Editing a nanobody against a bacterial DUF559 protein

The starting design is a 113-residue nanobody that sits across helices and strands of a bacterial DUF559 domain-containing protein. All structures and binding effects here are computed, and none has been measured.

Target: MSTERPRALRKNPTEAERSLWKHLRLRQLEGEKLRRQQPLGRYVVDFVCLEKRLIVELDGGQHAEQVASDAERTAWLESQGFRVVRFWNHHVLNDIEAVKEAIRDALLRR

Starting nanobody: EVQLVESGGGVVQPGGSLRLSCVASRIPFSLYEYAWYRQTPGNQRDWLATITSGGAAGYADSVKGRFTVSRDNAKNTVYLQMNSLRPEDTALYYCRDNGLGYWGQGTLVTVSS

Folding the sequences together gives this model.
């Protein structure tokens, strides 16, 4: 029996993940509840608003193999009724206001 | 209102090449990744290639080595270079913004002798 429910799938938060969470927590963005490190099927997503079915993923932007696997991951999550938006860590760390506005727009779009 | 417009489709012989363009407007282009898909009648859209906002590219096995995706953030444009085209590449080709989920209207590619 595993006592590490979602921990086996969870990663340590990156600086970008910590930075974005400061702006998403406590319903700060459009009054919506965002959760982090949420298990959904076989995946653990970086952030999700369950009510709006919006997933926000952060990306290091590095490897061709990850691009293909990210496409497969996104296809599965979308088949479950979620929208997936992915931001490069660089933009989170260097242009947080643009990232927040994009997430706000996604939350307001159904 | 976000708009994605594909162009560059046409009729080409097997073994030929085409370059598709997708121009995005009213979207913070550099923030998002973009993907190319294609669709034949009666089938779902098939993923072909993705280019991340950081410039990394990935490909479906069916097009790897033949297709190259690229982007020009100064022109808000995504490209798909298609080489060594085959009759089975005949399809309607779509560009997609993987942030907000907008699709273009598609550009038709026909590979026929």
């Amino acid at each position: 029996m595993s006592t590490e429910r979602p921990r086996a799938l969870r990663k340590n938060p990156t600086e970008a993940e910590r930075s974005l969470w400061k702006h998403l927590r406590l319903r700060q963005l459009e009054g919506e509840k965002l959760r982090r490190q949420q298990p959904l099927g076989r995946y653990v997503v970086d952030f999700v608003c369950l009510e709006k079915r919006l997933i926000v993923e952060l990306d290091g932007g590095q490897h061709a193999e990850q691009v293909a696997s990210d496409a497969e991951r996104t296809a599965w999550l979308e088949s479950q009724g979620f929208r997936v938006v992915r931001f490069w860590n660089h933009h989170v760390l260097n242009d947080i206001e643009a990232v927040k506005e994009a997430i706000r727009d996604a939350l307001l779009r159904r | 209102e976000v708009q994605l417009v594909e162009s560059g489709g046409g009729v080409v012989q097997p073994g030929g090449s085409l370059r598709l363009s997708c121009v995005a407007s009213r979207i913070p282009f550099s923030l998002y990744e973009y993907a190319w898909y294609r669709q034949t009648p009666g089938n779902q859209r098939d993923w072909l290639a993705t280019i991340t906002s950081g410039g990394a590219a990935g490909y479906a096995d069916s097009v790897k080595g033949r297709f190259t995706v690229s982007r020009d953030n100064a022109k808000n444009t995504v490209y798909l270079q298609m080489n060594s085209l085959r009759p089975e590449d005949t399809a309607l080709y779509y560009c997609r913004d993987n942030g907000l989920g907008y699709w273009g209207q598609g550009t038709l590619v026909t590979v026929s002798s």

Numbering runs sequentially along each chain, not by an antibody scheme. In the nanobody's CDR1 loop, Leu31 rests on target His91 and Ala98, and Tyr32 on target Val85, Phe87 and Ala102. Binder Glu33 forms a salt bridge with target Arg86, close to the like charge of target Asp59. Framework Trp47 covers target Ala68 and Ala71, while in CDR2, Thr50 and Thr52 meet target Val67 and Ala56 meets target Gln62. From CDR3, Arg96 pairs with target Glu78, Leu100 lies on target Ala106, and both Leu100 and Tyr102 hydrogen-bond to target Arg109.

Each mutant carries one edit to the nanobody and is compared with the incumbent, the best design so far.

Q: Should Gly99Ala be considered a gain-of-binding mutant?

A: No, it is predicted to lose binding. This CDR3 glycine grazes target Val84 and Val85, and alanine adds only a faint touch on target Arg86. Binder Leu31 gains target Phe87, but binder Tyr32 loses Val85. Even a methyl group may disturb the fit against this strand.

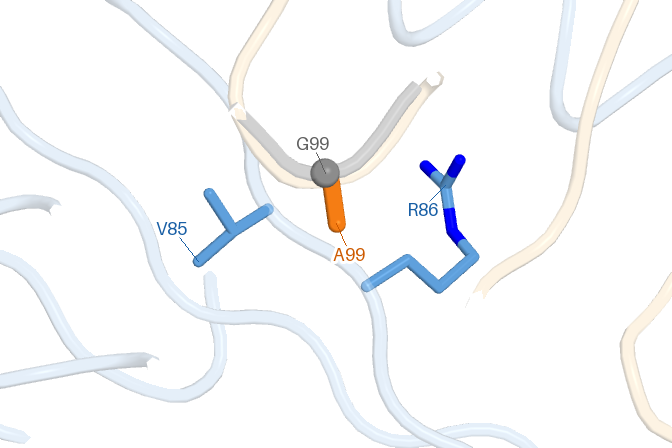
Gly99Ala beside target Val85 and Arg86, with the old side chain gray, the new one orange and target residues blue. Dashes in these pictures mark polar contacts in a single prediction; the text follows the consensus of the predictions, so the two can differ.

Q: Pick the right word for Tyr32Val's predicted binding: stronger or weaker?

A: Weaker, by a wide margin. The CDR1 tyrosine spans target Val85, Phe87 and Ala102, and with valine the complex cannot be modelled confidently. A short, branched side chain probably cannot cover this hydrophobic patch.

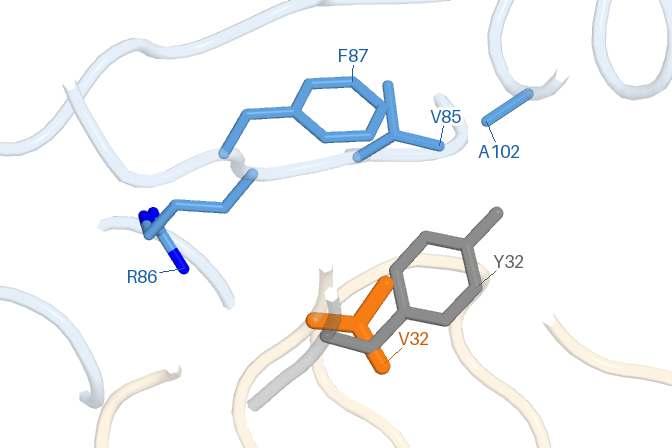
Tyr32Val with target Val85, Arg86, Phe87 and Ala102.

Q: Is Tyr59Phe predicted to be affinity-enhancing, affinity-reducing or affinity-neutral?

A: Affinity-neutral. Either ring at this CDR2 position just brushes target Ala68, so the hydroxyl seems dispensable. The close approach of binder Glu33 to target Asp59 also disappears, without evident benefit.

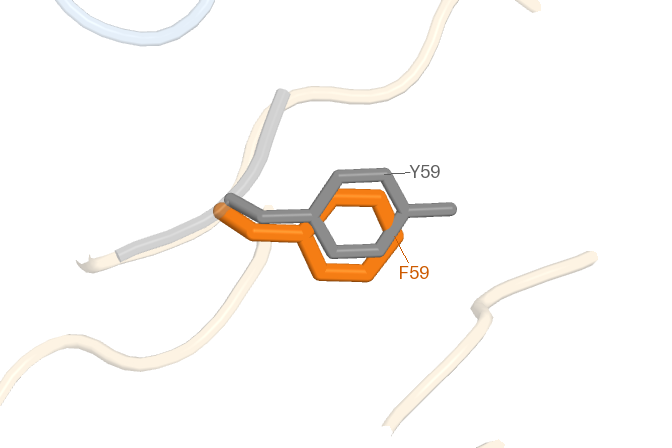
Tyr59Phe, with no target residue near enough to draw.

Q: Should Ser53Ala be considered a gain-of-binding mutant?

A: Yes, it gains predicted binding and becomes the incumbent. Serine and alanine both sit lightly against target Trp88 and His91, so the contacts do not explain the gain. A small nonpolar group in CDR2 may suit those rings better than a hydroxyl.

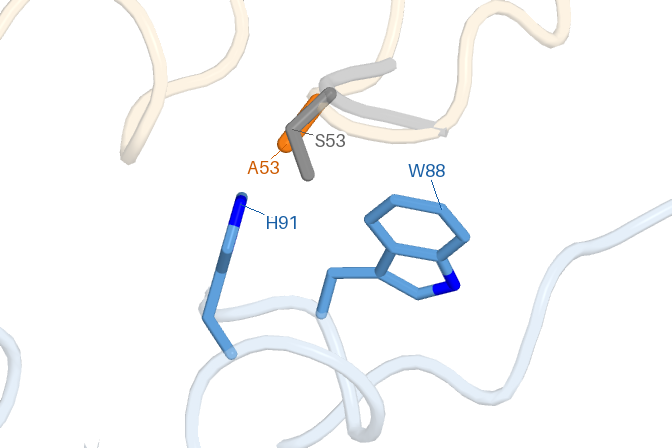
Ser53Ala next to target Trp88 and His91.

Q: Is Tyr32Trp expected to bind more strongly or more weakly?

A: More weakly. Tryptophan keeps tyrosine's contacts with target Phe87 and Ala102 but loses Val85, although binder Ala53 settles onto target Trp88. With both a smaller and a larger residue falling short, the patch appears to favor tyrosine's shape.

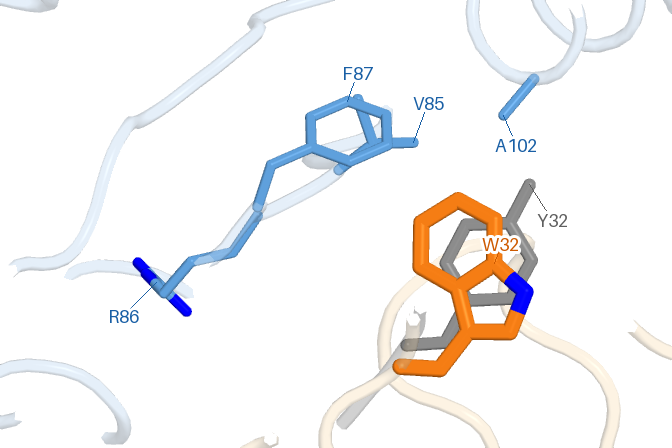
Tyr32Trp among target Val85, Arg86, Phe87 and Ala102.

Q: How does Gly54Phe come out in the predictions: affinity-enhancing, affinity-reducing or affinity-neutral?

A: Affinity-reducing. The CDR2 glycine hardly reaches target Trp88, whereas phenylalanine lies against target Asp59, Gly61 and Trp88, and binder Leu100 regains a backbone hydrogen bond to target Arg109. Added contact does not pay here, perhaps because the loop needs glycine's small size or backbone freedom.

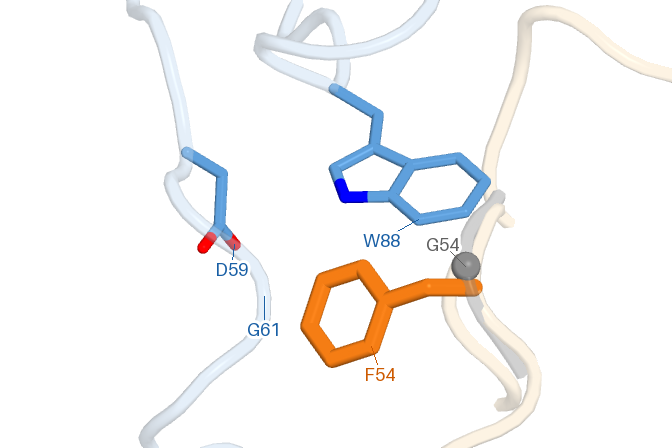
Gly54Phe with target Asp59, Gly61 and Trp88.

Q: Does Glu33Asp count as a gain-of-binding mutant?

A: No, it loses a great deal of predicted binding. The shorter acid gives up both the salt bridge and the packing with target Arg86, hydrogen-bonds to target Trp88 instead, and remains near the negative target Asp59. The nanobody shifts: its Gly99 gains a backbone hydrogen bond with Arg86, but its Leu31 and Tyr32 leave target Ala98 and Val85, respectively. Aspartate seems to keep the repulsion while lacking the reach.

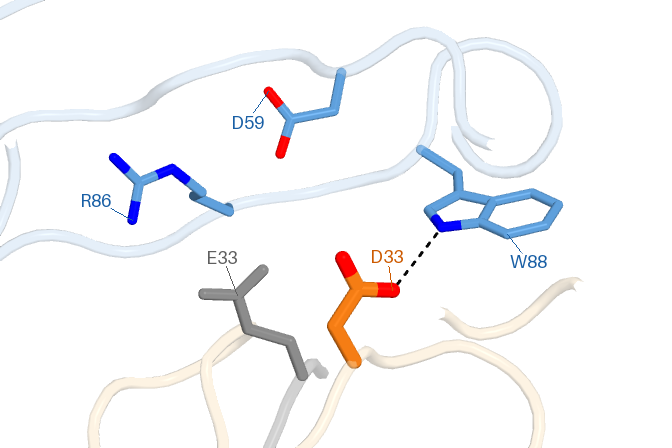
Glu33Asp near target Asp59, Arg86 and Trp88.

Q: Pick the word for Ser30Thr's modelled binding: stronger or weaker?

A: Neither; about equal. Threonine, like serine, only skims target His91 from CDR1, and is probably too short to do more. Binder Leu100's backbone hydrogen bond to target Arg109 reappears, to no clear effect.

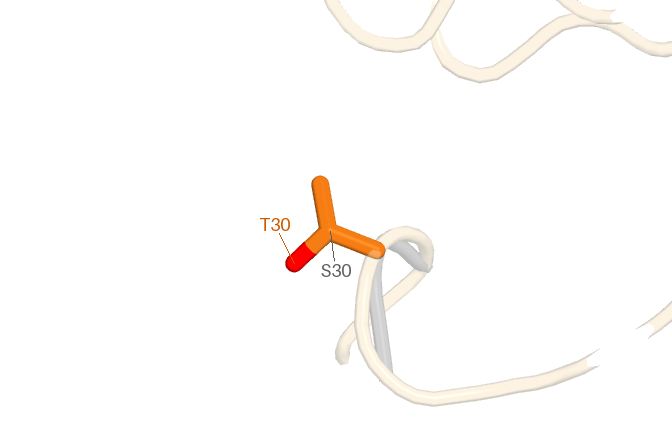
Ser30Thr, with no target residue within drawing range.

Q: Categorise Ala56Asn by its predicted effect: affinity-enhancing, affinity-reducing or affinity-neutral?

A: Affinity-neutral. In the incumbent, this CDR2 alanine is only loosely in touch with target Gln62 and Val67. Asparagine packs against Gln62 and hydrogen-bonds to its backbone, but that bond may merely replace one with water.

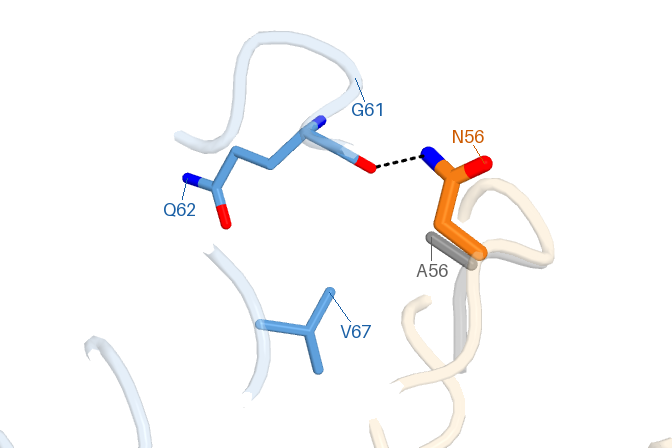
Ala56Asn alongside target Gly61, Gln62 and Val67.

Q: Should Ser30Tyr be considered a gain-of-binding mutant?

A: Yes, it is predicted to gain binding, and it joins Ser53Ala in the incumbent. Where serine scarcely meets target His91, tyrosine rests on it and hydrogen-bonds to target Asp95. The likely advantage over serine and threonine is reach, with a ring for packing and a hydroxyl at its far end.

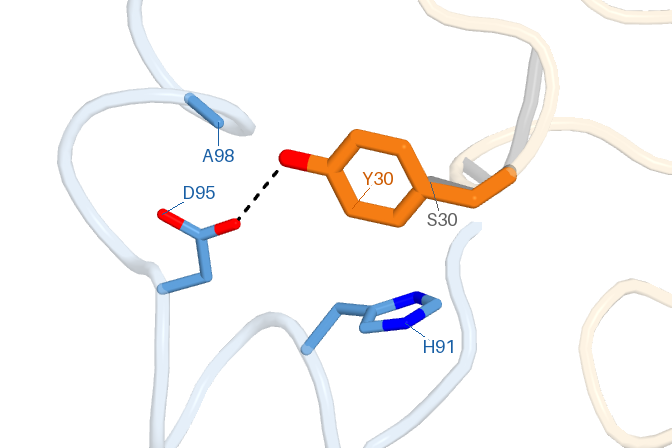
Ser30Tyr with target His91, Asp95 and Ala98.

Q: Is Gly54Leu's predicted binding stronger or weaker?

A: Much weaker. Leucine turns glycine's faint contact with target Trp88 into packing, but binder Thr52 comes off target Val67. As with phenylalanine, a bulky side chain here seems to interfere with how CDR2 sits.

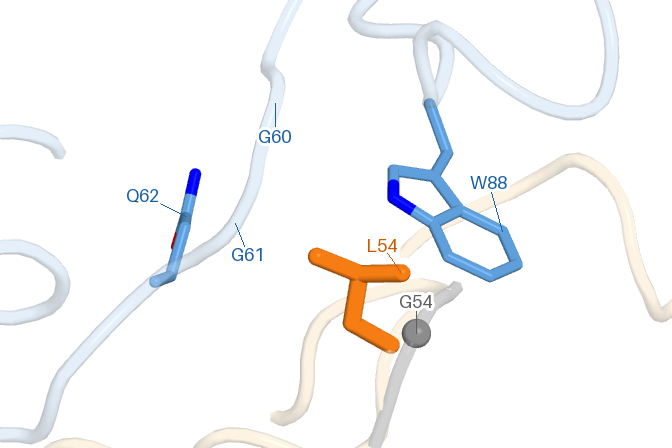
Gly54Leu beside target Gly60, Gly61, Gln62 and Trp88.

Q: Is Leu31Gln computed to be affinity-enhancing, affinity-reducing or affinity-neutral?

A: Sharply affinity-reducing. Glutamine keeps leucine's contact with target His91 but loses target Ala98, and the nanobody moves. Binder Tyr30 loses target His91 and Asp95, and binder Tyr32 loses target Val85, which a new backbone hydrogen bond between binder Gly99 and target Arg86 does not offset. The nonpolar leucine probably anchors its CDR1 neighbors in a way an amide cannot.

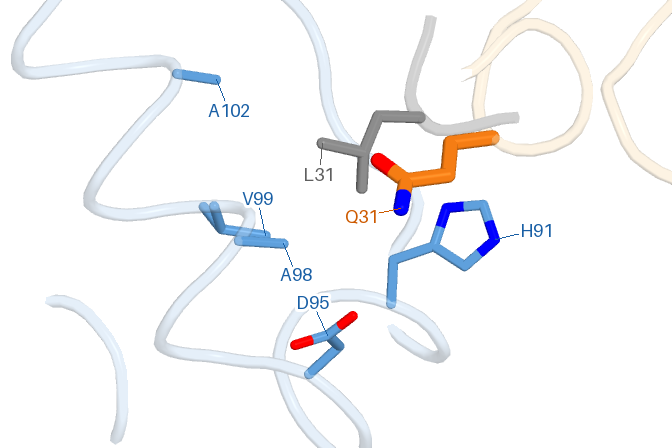
Leu31Gln among target His91, Asp95, Ala98, Val99 and Ala102.

Q: Does Glu33Phe count as a gain-of-binding mutant?

A: Yes, it gains predicted binding and is carried forward with Ser30Tyr/Ser53Ala. The salt bridge to target Arg86 goes, but so does the like-charge clash with target Asp59, and the ring packs against both residues and target Phe87. Binder Ala53 closes on target Trp88, while binder Thr52 loosens from target Val67. Together with the aspartate result, this suggests that filling the space beside Arg86 matters more than matching its charge.

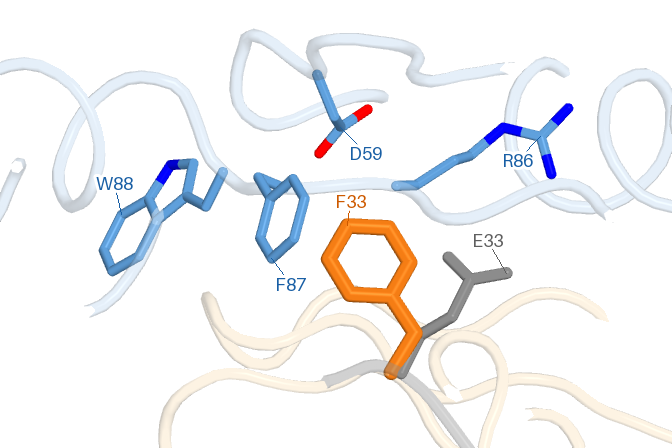
Glu33Phe with target Asp59, Arg86, Phe87 and Trp88.

Q: Pick the word for Ala53Leu's expected binding: stronger or weaker?

A: Far weaker. The incumbent's alanine fits against target Trp88, while leucine leaves the nanobody without a reliable modelled placement. There seems to be room for a methyl group but not for a long branched chain.

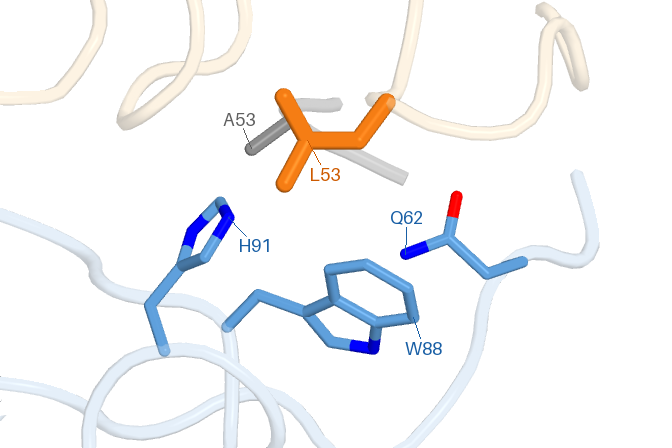
Ala53Leu near target Gln62, Trp88 and His91.

Q: Categorise Thr52Phe by its predicted effect: affinity-enhancing, affinity-reducing or affinity-neutral?

A: Affinity-reducing, and heavily so. Threonine now makes only glancing contact with target Asp59 and Val67, and phenylalanine packs on both. The contacts alone do not account for the loss, though a large side chain may crowd this part of CDR2.

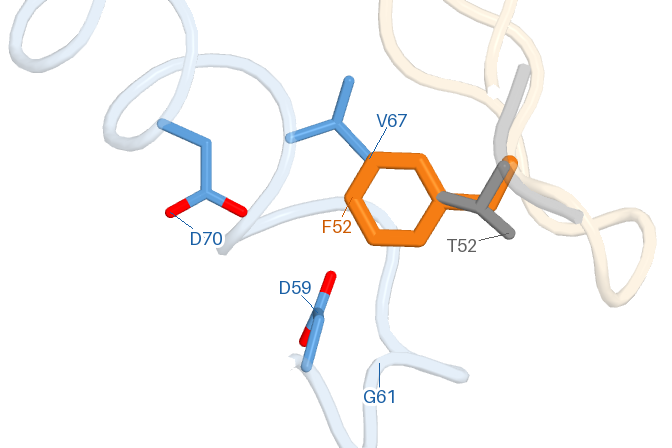
Thr52Phe with target Asp59, Gly61, Val67 and Asp70.

Q: Should Leu100Lys be considered a gain-of-binding mutant?

A: No, predicted binding is neutral. The CDR3 leucine lies on target Asp105 and Ala106, and its backbone hydrogen-bonds to target Arg109. Lysine trades these for a salt bridge with Asp105, packing on target Arg110 and a hydrogen bond to that residue's backbone. The exchange appears to be an even one.

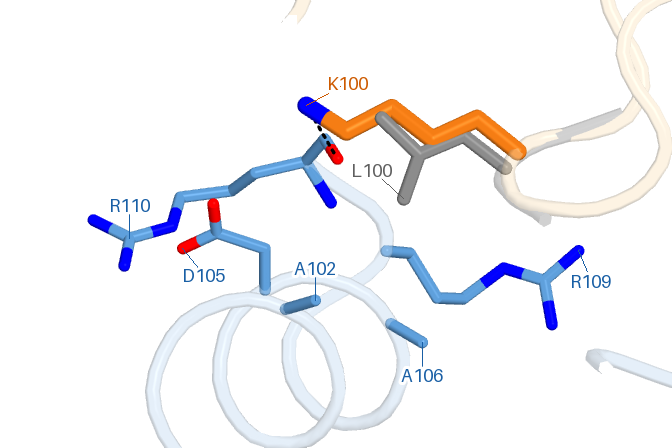
Leu100Lys alongside target Ala102, Asp105, Ala106, Arg109 and Arg110.

Q: Is Leu100Asn modelled as a stronger or a weaker binder?

A: Neither; about equal. Asparagine keeps the backbone hydrogen bond to target Arg109 and drops the packing on target Asp105 and Ala106. Since nonpolar, charged and polar residues fare alike, this side chain probably contributes little.

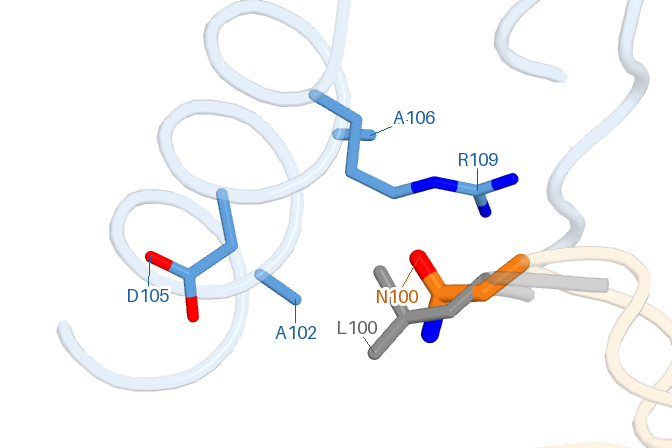
Leu100Asn with target Ala102, Asp105, Ala106 and Arg109.

Q: Is Tyr59His predicted to be affinity-enhancing, affinity-reducing or affinity-neutral?

A: Affinity-neutral. Histidine stays at the fringe of target Ala68, as tyrosine and phenylalanine do, which presumably explains why the choice of ring matters so little. Binder Ala53 eases off target Trp88 without a clear cost.

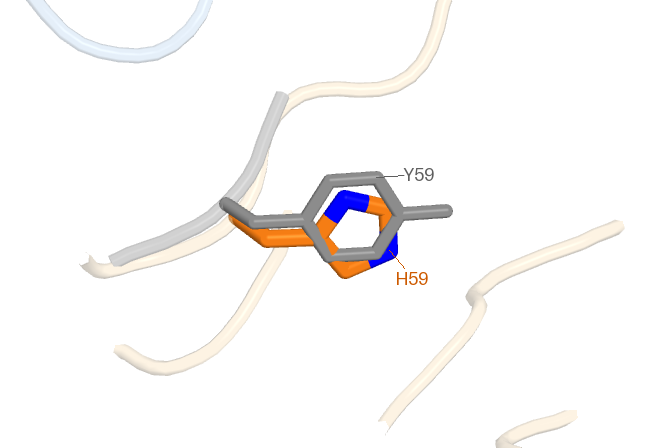
Tyr59His, with no target residue close enough to show.

Q: Does Thr52Arg count as a gain-of-binding mutant?

A: No, it is predicted to lose binding. Arginine replaces threonine's light touch with packing on target Asp59 and Val67, salt bridges to target Asp59 and Asp70, and a hydrogen bond to the backbone of target His63. These contacts look attractive and do not explain the loss. As with phenylalanine, bulk may be the problem, with the charge pairing perhaps softening the penalty.

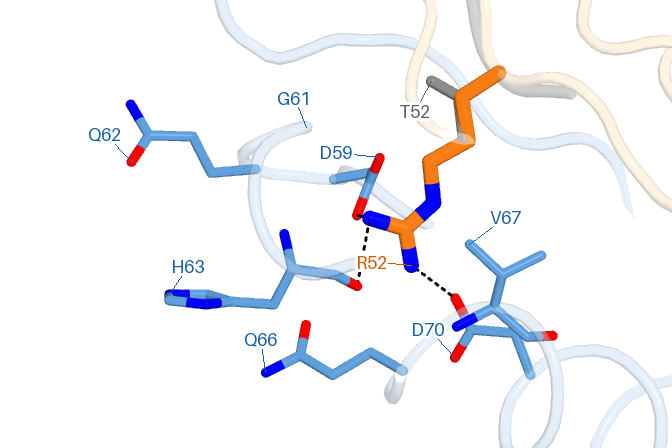
Thr52Arg among target Asp59, Gly61, Gln62, His63, Gln66, Val67 and Asp70.

The best design overall is Ser30Tyr/Glu33Phe/Ser53Ala. It is predicted to bind far better than the starting nanobody, and its interface is modelled with confidence.

Final nanobody: EVQLVESGGGVVQPGGSLRLSCVASRIPFYLYFYAWYRQTPGNQRDWLATITAGGAAGYADSVKGRFTVSRDNAKNTVYLQMNSLRPEDTALYYCRDNGLGYWGQGTLVTVSS

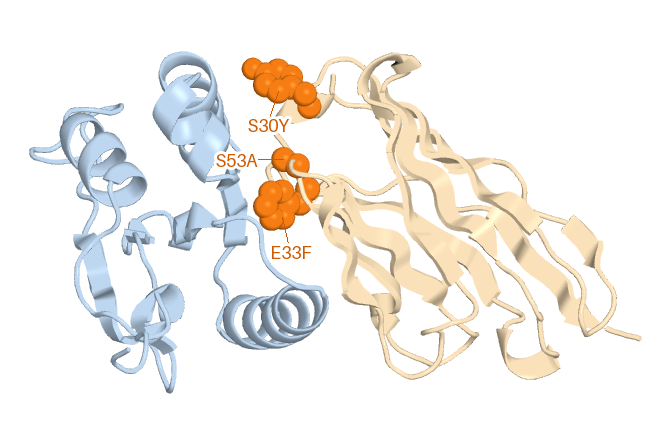
The final complex, with the target pale blue, the nanobody pale orange and the side chains of Ser30Tyr/Glu33Phe/Ser53Ala as orange spheres.

Against this target, the predictions favor an aromatic and hydrophobic CDR1. Binder position 30 does best with tyrosine, reaching target His91 and Asp95. Position 31 prefers nonpolar leucine against target Phe87, His91 and Ala98, and position 32 prefers tyrosine over target Val85 and Ala102. At position 33, a neutral ring across target Asp59, Arg86 and Phe87 outdoes either acid.

Elsewhere the predictions favor small residues: threonine at binder position 52, alanine at 53 against target Trp88, and glycine at 54 and 99. Positions 56, 59 and 100 tolerate the edits tried. Binder Trp47 and Thr50 on the target helix around Val67 and Ala68, Arg96 paired with target Glu78, and Tyr102 against target Arg109 remain in the final interface, though no mutant tests them.

The edits to avoid, going by the predictions, are a polar amide at binder position 31, a smaller or larger residue at 32, a short acid at 33, and added bulk at 52, 53, 54 or 99, even when it brings new contacts.